# Side-chain changes in a nanobody against a bacterial flavohemoprotein

The target is a bacterial flavohemoprotein, and the sequence used may represent a single domain of it.

Target sequence: MTPEKIELVQGTWARVAPNADQVAVLFYDRLFEIAPEVKPLFKGDMQEQGKKLMQMLSLAVNGLPKLEALVPAVQDMGVRHLDYRVKPEHYDSVGAALLWTLEQGLGEDYTPEVRQAWTETYVTLATVMKDAAAAAAA

Starting nanobody (VHH): QVQLQESGGGLVQAGGSLRLSCAASAADISRYTMGWYRQAPGKERAAAAAASRGGHTWAADSVKGRFTISRDNAKNTVYLQMNSLKPEDTAVYYCAAFDLDSGFTEYWGQGTQVTVSS

The two are predicted to dock like this:
Amino acid sequence: MTPEKIELVQGTWARVAPNADQVAVLFYDRLFEIAPEVKPLFKGDMQEQGKKLMQMLSLAVNGLPKLEALVPAVQDMGVRHLDYRVKPEHYDSVGAALLWTLEQGLGEDYTPEVRQAWTETYVTLATVMKDAAAAAAA
Amino acid sequence: QVQLQESGGGLVQAGGSLRLSCAASAADISRYTMGWYRQAPGKERAAAAAASRGGHTWAADSVKGRFTISRDNAKNTVYLQMNSLKPEDTAVYYCAAFDLDSGFTEYWGQGTQVTVSS
Repeated sequence: MTPEKIELVQGTWARVAPNADQVAVLFYDRLFEIAPEVKPLFKGDMQEQGKKLMQMLSLAVNGLPKLEALVPAVQDMGVRHLDYRVKPEHYDSVGAALLWTLEQGLGEDYTPEVRQAWTETYVTLATVMKDAAAAAAA
Repeated sequence: QVQLQESGGGLVQAGGSLRLSCAASAADISRYTMGWYRQAPGKERAAAAAASRGGHTWAADSVKGRFTISRDNAKNTVYLQMNSLKPEDTAVYYCAAFDLDSGFTEYWGQGTQVTVSS
């Protein structure tokens, strides 16, 4: 990712992160709309899951130049949180829900350049998550 | 703030092995994710390997099976064992520490040169 794309992602995230509880609600509502089969995998307190999602996104955004360092840390978190039942094919639906949620939160600031930068960020994060899940299953 | 000092770089023939060390001071590495990064001539700095504080490791596809990161929290030291070295492994190697509890704060060593001759 270029420095310009990193600044776009970090700048737009700073705009939506203060509304983290609302962002998490929008995200999960959209995810369950487009992929209802994943809903049973998200058990427990949805408010707490939303907080963890926002913390993970903040960590990923802040660590953009060095996302590879997150792979072993995600493995640590995966063991502690035991969310190993999310299958690789579900990550496309997660990405679609995330990008849609950002569009709602950013409105006119969700430019094609912002969308492209967030898409690159999510693809890298999804790869990190898939690698961590595969290592935990072995 | 953690301070990092690499050692163990040098010149080695292709097919050879080298072990890099990263001595940490001013803080305990047990709180950090540790990594080895490299920058080849004319290239961007890229991750080679990483180790979480929980003991999980990762290596880039280009070095997987040849490079092994390890950490010794008691000695406050991180290692990179490099086997089956190739000329394309020639780079400056950097030790890094990442504080994930306070966001994503990164700390870097000065770097050590590794040169692999054909």

The site is a largely helical surface running from target Gln55 to Val79. It mixes nonpolar residues (Leu59, Ala69, Pro72) with charged ones (Lys66, Glu68, Asp76). Numbering is sequential along each chain and follows no antibody scheme.

All structures and changes in binding described here are computed, and none has been measured. Each variant is compared with the reference, the best design up to that point. Changed residues always belong to the binder, and the residues they touch to the target.

## Thr57→Trp + Phe98→Met + Leu100→Ile

Thr57 in CDR2 only grazes Pro72 and Gln75. In CDR3, Phe98 rests against Lys66 and Ala69, and Leu100 against Leu59. The combination is predicted to be strongly deleterious. No reliable complex emerges, so the cost cannot be divided among the changes.

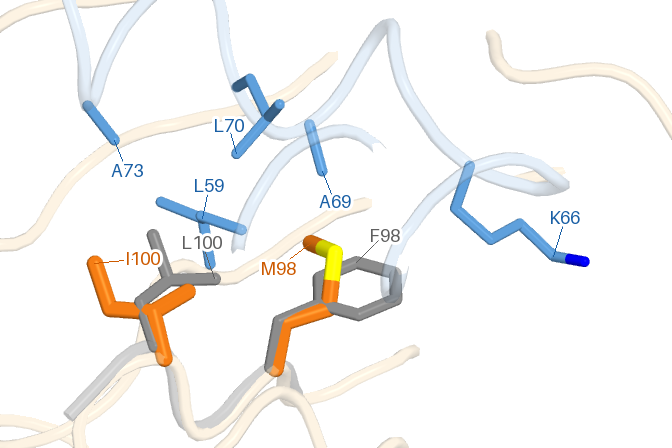
Leu100→Ile and Phe98→Met laid onto the reference pose near target Leu59, Lys66 and Ala69, with old side chains gray, new ones orange and target residues blue. Dashes in these pictures mark polar contacts in a single prediction; the description keeps to bonds found in a majority of the models.

## Gly54→Leu

Gly54 in CDR2 hydrogen-bonds to Asp76 through its backbone. Leucine here is predicted to be neutral, and the reference stands. Side-chain contact with Asp76 replaces the hydrogen bond, apparently an even trade.

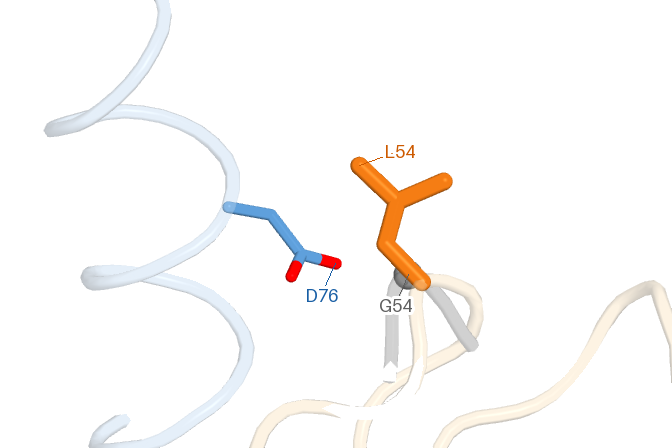
Gly54→Leu beside target Asp76.

## Trp58→Arg + Leu100→Met

Trp58 in CDR2 covers Glu68, Val71 and Pro72, while Leu100 meets Leu59. This pair is predicted to be beneficial and becomes the reference.

Arg58 keeps all three contacts, and Met100 reaches Ala73 as well as Leu59. Binder Gly103 gains a backbone hydrogen bond to Asn62, although binder Ala50 loses Pro72. A positive charge near Glu68 and a flexible nonpolar chain near Leu59 could each help, but neither is tested alone.

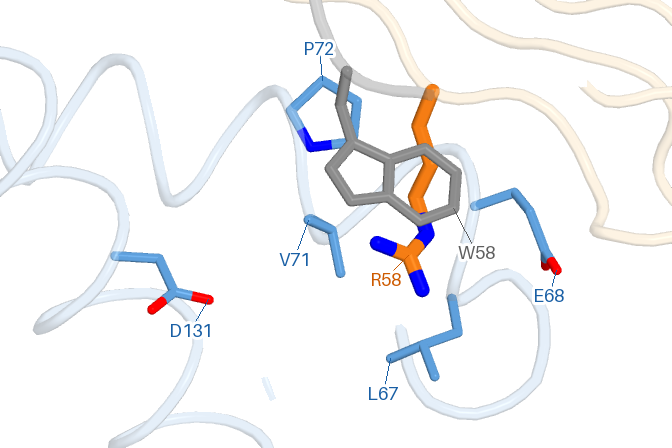
Trp58→Arg beside target Glu68, Val71 and Pro72.

## Gly54→Leu + His56→Thr + Phe104→Leu

Gly54 and His56 in CDR2 both hydrogen-bond to Asp76, and His56 also lies against Pro72 and Gln75. Phe104 in CDR3 spans Leu59, Asn62, Gly63, Lys66 and Leu70. The variant is predicted to be markedly deleterious, with no dependable pose. Since Leu54 alone was neutral earlier, suspicion falls on the loss of one or both rings.

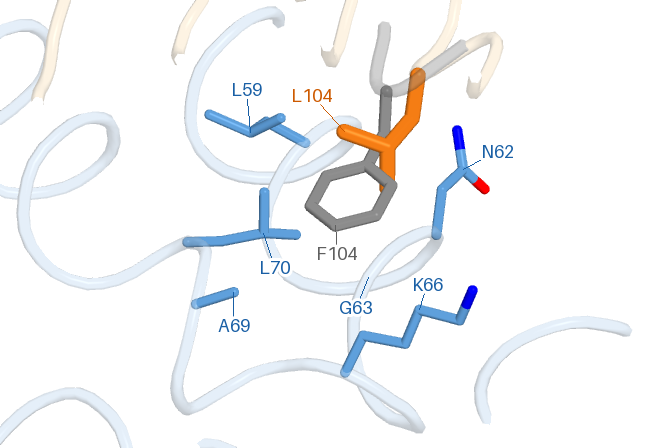
Phe104→Leu among target Leu59, Asn62, Gly63, Lys66 and Leu70.

## Ala50→Leu + Ser52→Asp + Gly54→Pro

In CDR2, Ala50 touches Ala69, Ser52 touches Pro72, and both Ser52 and Gly54 hydrogen-bond to Asp76. A strongly deleterious effect is predicted, and the binder cannot be placed with confidence. Asp52 may repel target Asp76, and proline has no backbone NH to donate.

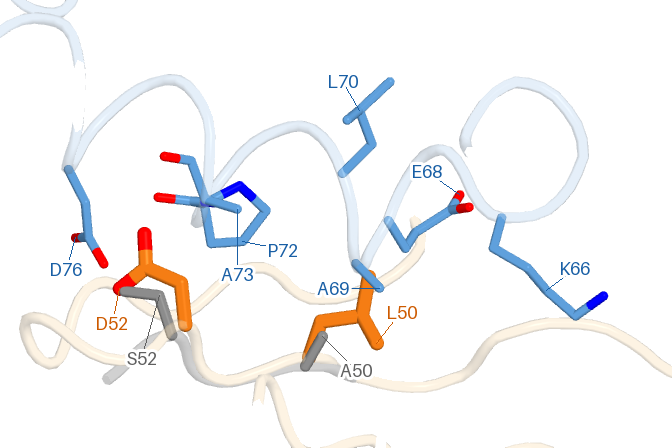
Ala50→Leu and Ser52→Asp overlaid on the reference pose near target Ala69, Pro72 and Asp76.

## Gly54→His + Phe98→Tyr

Gly54 supplies its backbone bond to Asp76, and Phe98 contacts Lys66 and Ala69. These changes are predicted to be highly deleterious. The pose is uncertain, leaving it open whether the imidazole, the added hydroxyl or both are responsible.

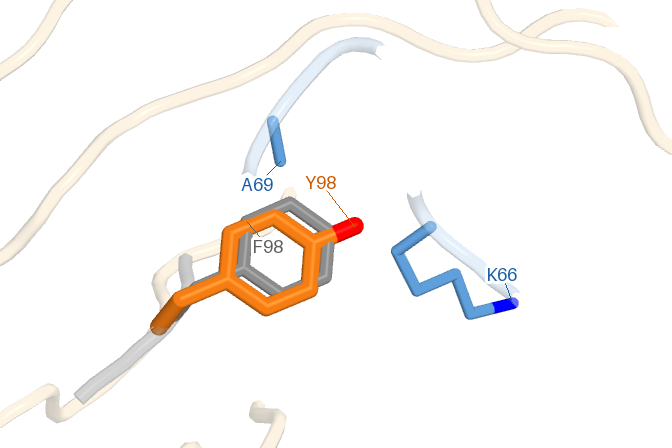
Phe98→Tyr beside target Lys66 and Ala69.

## Ala50→Ile + Gly54→Tyr + Gly103→Asn

Ala50 touches Ala69, while Gly54 and Gly103 (CDR3) make backbone hydrogen bonds to Asp76 and Asn62, respectively. Together the changes are predicted to be beneficial, and all are carried forward.

Ile50 extends to Pro72. Tyr54 retains the backbone bond and lies against Asp76 and Arg80. Asn103 also retains its bond, contacts target Ser58 and Asn62, and hydrogen-bonds to the backbone of Leu59. Binder Arg53 gains a backbone bond to Asp76. Filling space without giving up hydrogen bonds probably outweighs the contacts lost by binder Thr33, Arg58 and Phe104, with Ala69, Val71 and Asn62, respectively.

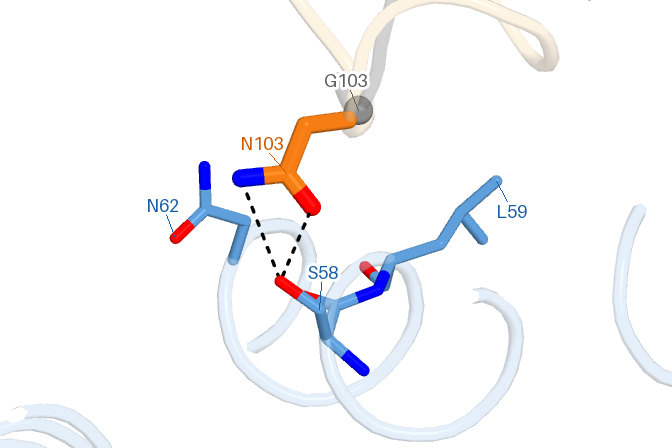
Gly103→Asn beside target Ser58, Leu59 and Asn62.

## Thr33→Ile + His56→Thr + Glu106→Arg

Thr33 in CDR1 now only brushes Ala69 and Ala73. His56 hydrogen-bonds to Asp76, and Glu106 in CDR3 forms a salt bridge with Lys66. The set is predicted to be severely deleterious and yields no trustworthy complex. Arg106 would face a like charge, and threonine may be too short to replace histidine.

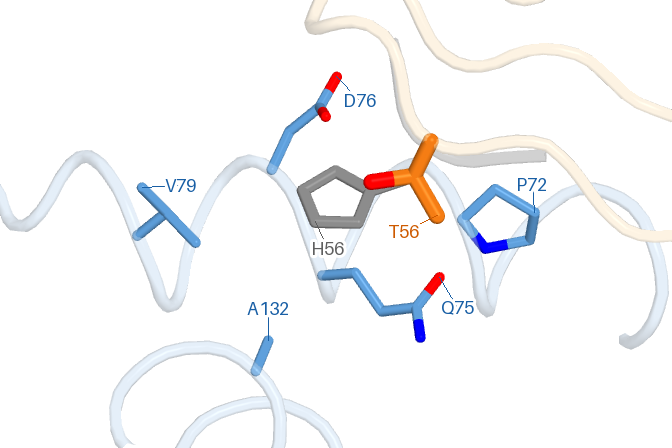
His56→Thr superimposed on the reference pose near target Pro72, Gln75 and Asp76.

## Thr33→Ser + Tyr54→Phe + His56→Tyr

Thr33 is marginal to the interface, whereas Tyr54 contacts Asp76 and Arg80, and His56 contacts Pro72, Gln75 and Asp76. Here the prediction is strongly deleterious, with the binder's placement unresolved. The changes look conservative, but tyrosine may not reproduce the geometry of the histidine's hydrogen bond.

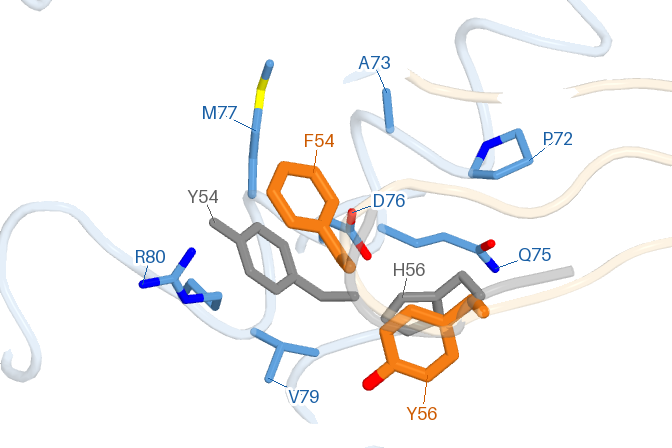
His56→Tyr and Tyr54→Phe laid onto the reference pose near target Pro72, Gln75, Asp76 and Arg80.

## Thr33→Tyr + Ile50→Ala + Phe104→Tyr

Thr33 skims Ala69 and Ala73, Ile50 covers Ala69 and Pro72, and Phe104 sits among Leu59, Gly63, Ala69 and Leu70. The variant is predicted to be highly deleterious, and no convincing pose is found. Earlier references had Ala50, so the tyrosines are the likelier cause, perhaps through crowding.

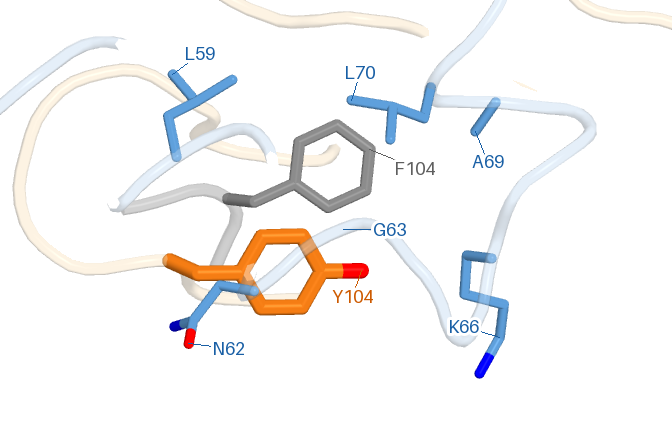
Phe104→Tyr overlaid on the reference pose near target Leu59, Gly63, Ala69 and Leu70.

## Thr33→Asn + Phe104→Asp

Thr33 makes little contact, while Phe104 occupies the nonpolar patch around Leu59 and Leu70. This pair is predicted to be strongly deleterious, without a credible complex. Burying a carboxylate there would probably be costly, though Asn33 may contribute.

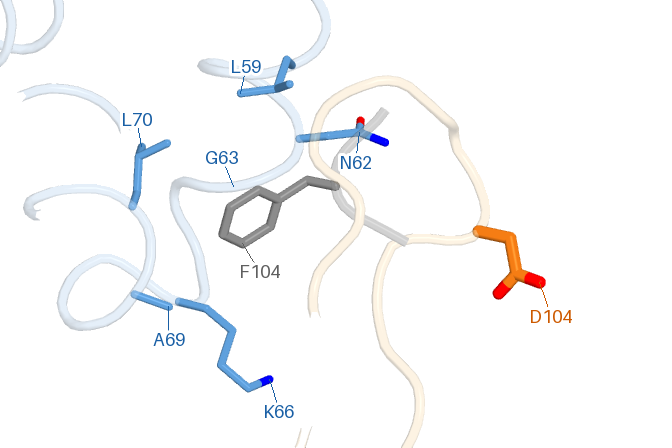
Phe104→Asp placed on the reference pose near target Leu59, Ala69 and Leu70.

## His56→Arg + Arg58→His + Glu106→Gln

His56 hydrogen-bonds to Asp76. In this reference, Arg58 forms a salt bridge with Glu68, as Glu106 does with Lys66. The three changes are predicted to be markedly deleterious.

Arg56 gains a salt bridge with Asp76, but His58 and Gln106 hardly reach their partners. The pose shifts, binder Ser52 leaves Pro72, and binder Arg53 and Tyr54 lose their backbone bonds to Asp76. The new charge pair seems insufficient to repay these losses.

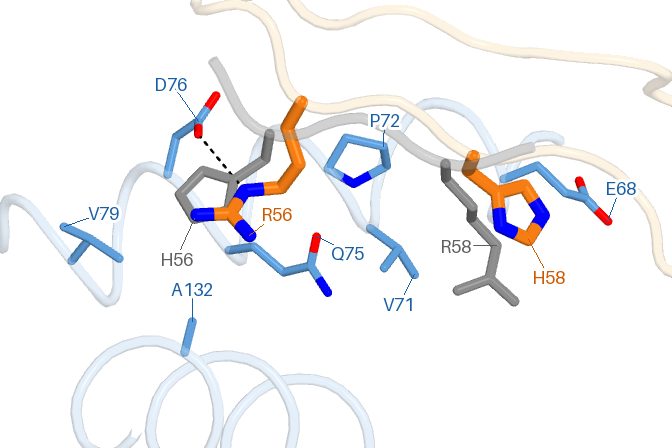
His56→Arg and Arg58→His near target Glu68, Pro72, Gln75 and Asp76.

## Tyr54→Ser

Tyr54 lies against Asp76 and Arg80 and bonds to Asp76 through its backbone. Serine in its place is predicted to be strongly deleterious.

Ser54 keeps the backbone bond and adds a side-chain bond to Asp76. Binder Arg58 regains Val71, and binder Phe104 regains Asn62 and Lys66. Despite these gains, the surface covered by the ring appears to matter more than an extra hydrogen bond, which must compete with water.

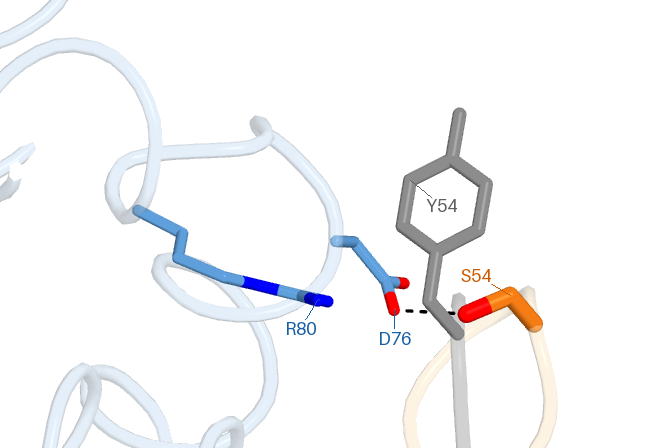
Tyr54→Ser beside target Asp76 and Arg80.

## Tyr54→Gly + Asn103→Pro

Tyr54 engages Asp76 and Arg80, while Asn103 hydrogen-bonds to Leu59 and Asn62. A severely deleterious effect is predicted. The binder adopts another pose, with Gly54 making no steady contact and Pro103 meeting target Leu99 and Thr119. Removing contacts from both ends of the site probably destabilizes the original arrangement.

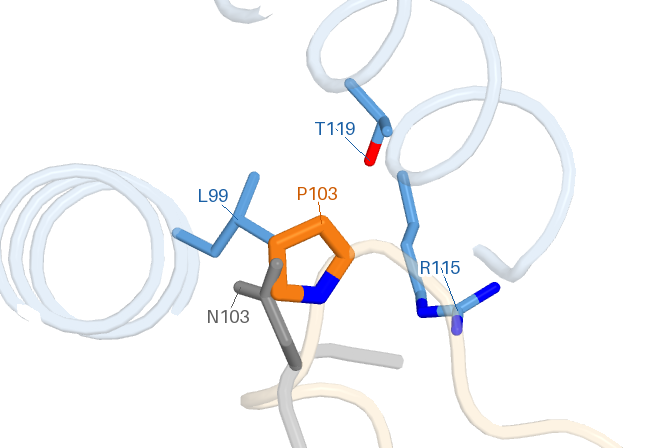
Asn103→Pro near target Leu99, Arg115 and Thr119, with the old binder laid onto the new pose.

## Ile50→Leu + Tyr54→Trp + Phe104→Tyr

Ile50 contacts Ala69 and Pro72, Tyr54 contacts Asp76 and Arg80, and Phe104 fills the patch by Leu59. The combination is predicted to be highly deleterious, and its pose is unreliable. Leu50 and Tyr104 each appeared in an earlier deleterious variant, but neither is isolated.

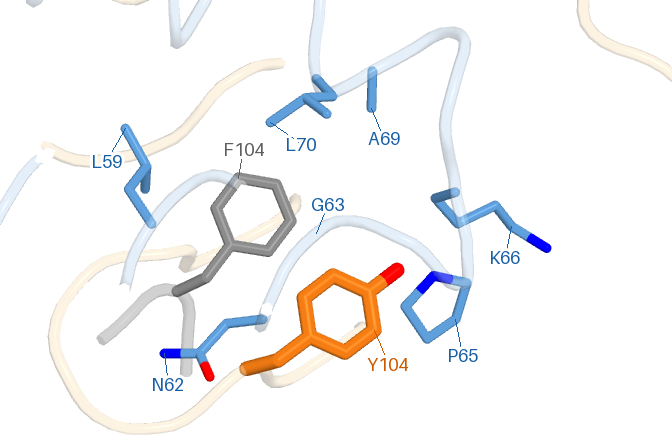
Phe104→Tyr among target Leu59, Gly63, Ala69 and Leu70.

## Gly55→Val + Arg58→Ile + Phe98→Asn

Gly55 in CDR2 grazes Asp76, Arg58 pairs with Glu68, and Phe98 rests against Lys66 and Ala69. These changes are predicted to be strongly deleterious, leaving no well-defined complex. Losing a salt bridge and an aromatic contact could explain this, as could strain from valine in the loop.

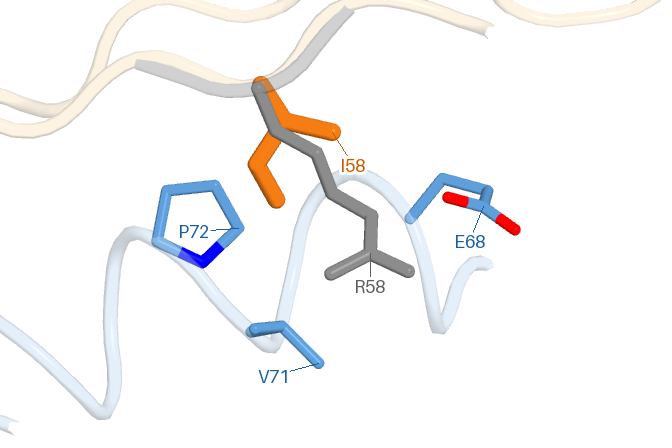
Arg58→Ile overlaid on the reference pose near target Glu68, Val71 and Pro72.

## Ile50→Thr

Ile50 makes nonpolar contact with Ala69 and Pro72. Threonine is predicted to be beneficial, and the variant becomes the reference.

Thr50 gives up Pro72 but touches Glu68 and Ala69 and hydrogen-bonds to the backbone of Glu68. Binder Thr33 recovers Ala69, and binder Arg58 recovers Val71. The smaller branched side chain probably satisfies a backbone polar group while letting its neighbours settle closer.

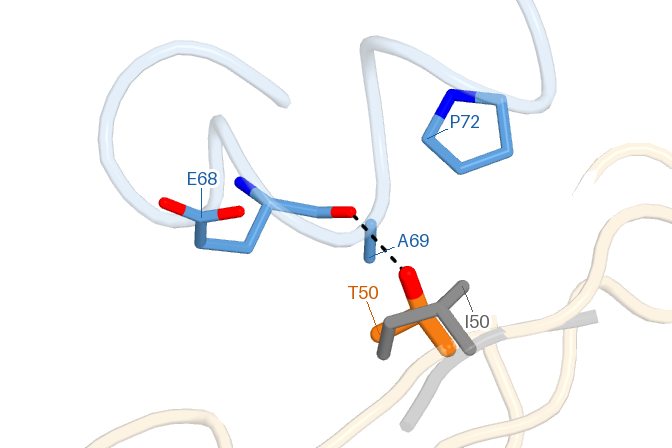
Ile50→Thr beside target Glu68, Ala69 and Pro72.

## The final design and what the target favors

The best design carries Ala50→Thr + Gly54→Tyr + Trp58→Arg + Leu100→Met + Gly103→Asn. It is predicted to bind far better than the starting nanobody, and its interface is modelled with confidence.

Final sequence: QVQLQESGGGLVQAGGSLRLSCAASAADISRYTMGWYRQAPGKERAAAATASRYGHTRAADSVKGRFTISRDNAKNTVYLQMNSLKPEDTAVYYCAAFDMDSNFTEYWGQGTQVTVSS

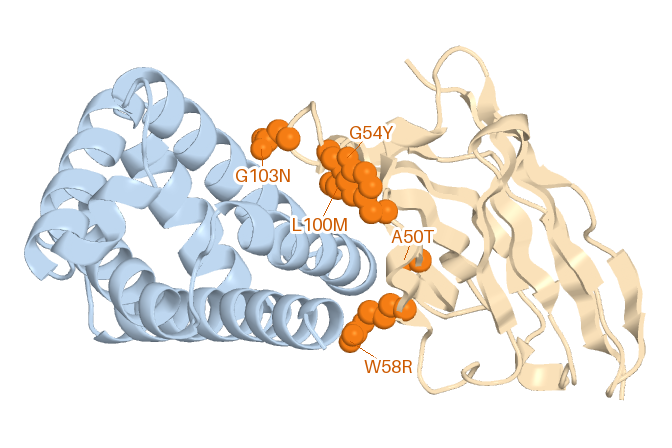
The final complex, with the target pale blue, the binder pale orange and side chains that differ from the start as orange spheres.

The predictions favor a CDR2 that surrounds target Asp76 with hydrogen bonds, from Ser52, His56 and the backbones of Arg53 and Tyr54. The clearest side-chain preferences, supported by single changes, are tyrosine over serine at binder position 54 and threonine over isoleucine at position 50.

Complementary charges hold the middle of the site, with binder Arg58 facing target Glu68 and binder Glu106 facing Lys66. Framework Tyr37 and Trp108 also flank that lysine. In CDR3, the predictions favor nonpolar Phe98, Met100 and Phe104 over the target surface around Leu59 and Ala69, with polar Asn103 bonding to target Ser58, Leu59 and Asn62.

They disfavor like charges opposite Lys66 or Asp76, proline at binder positions 54 and 103, and replacement of His56, Phe98 or Phe104, even by similar residues. These cautions come from combined changes, so each is less certain than the preferences tested singly.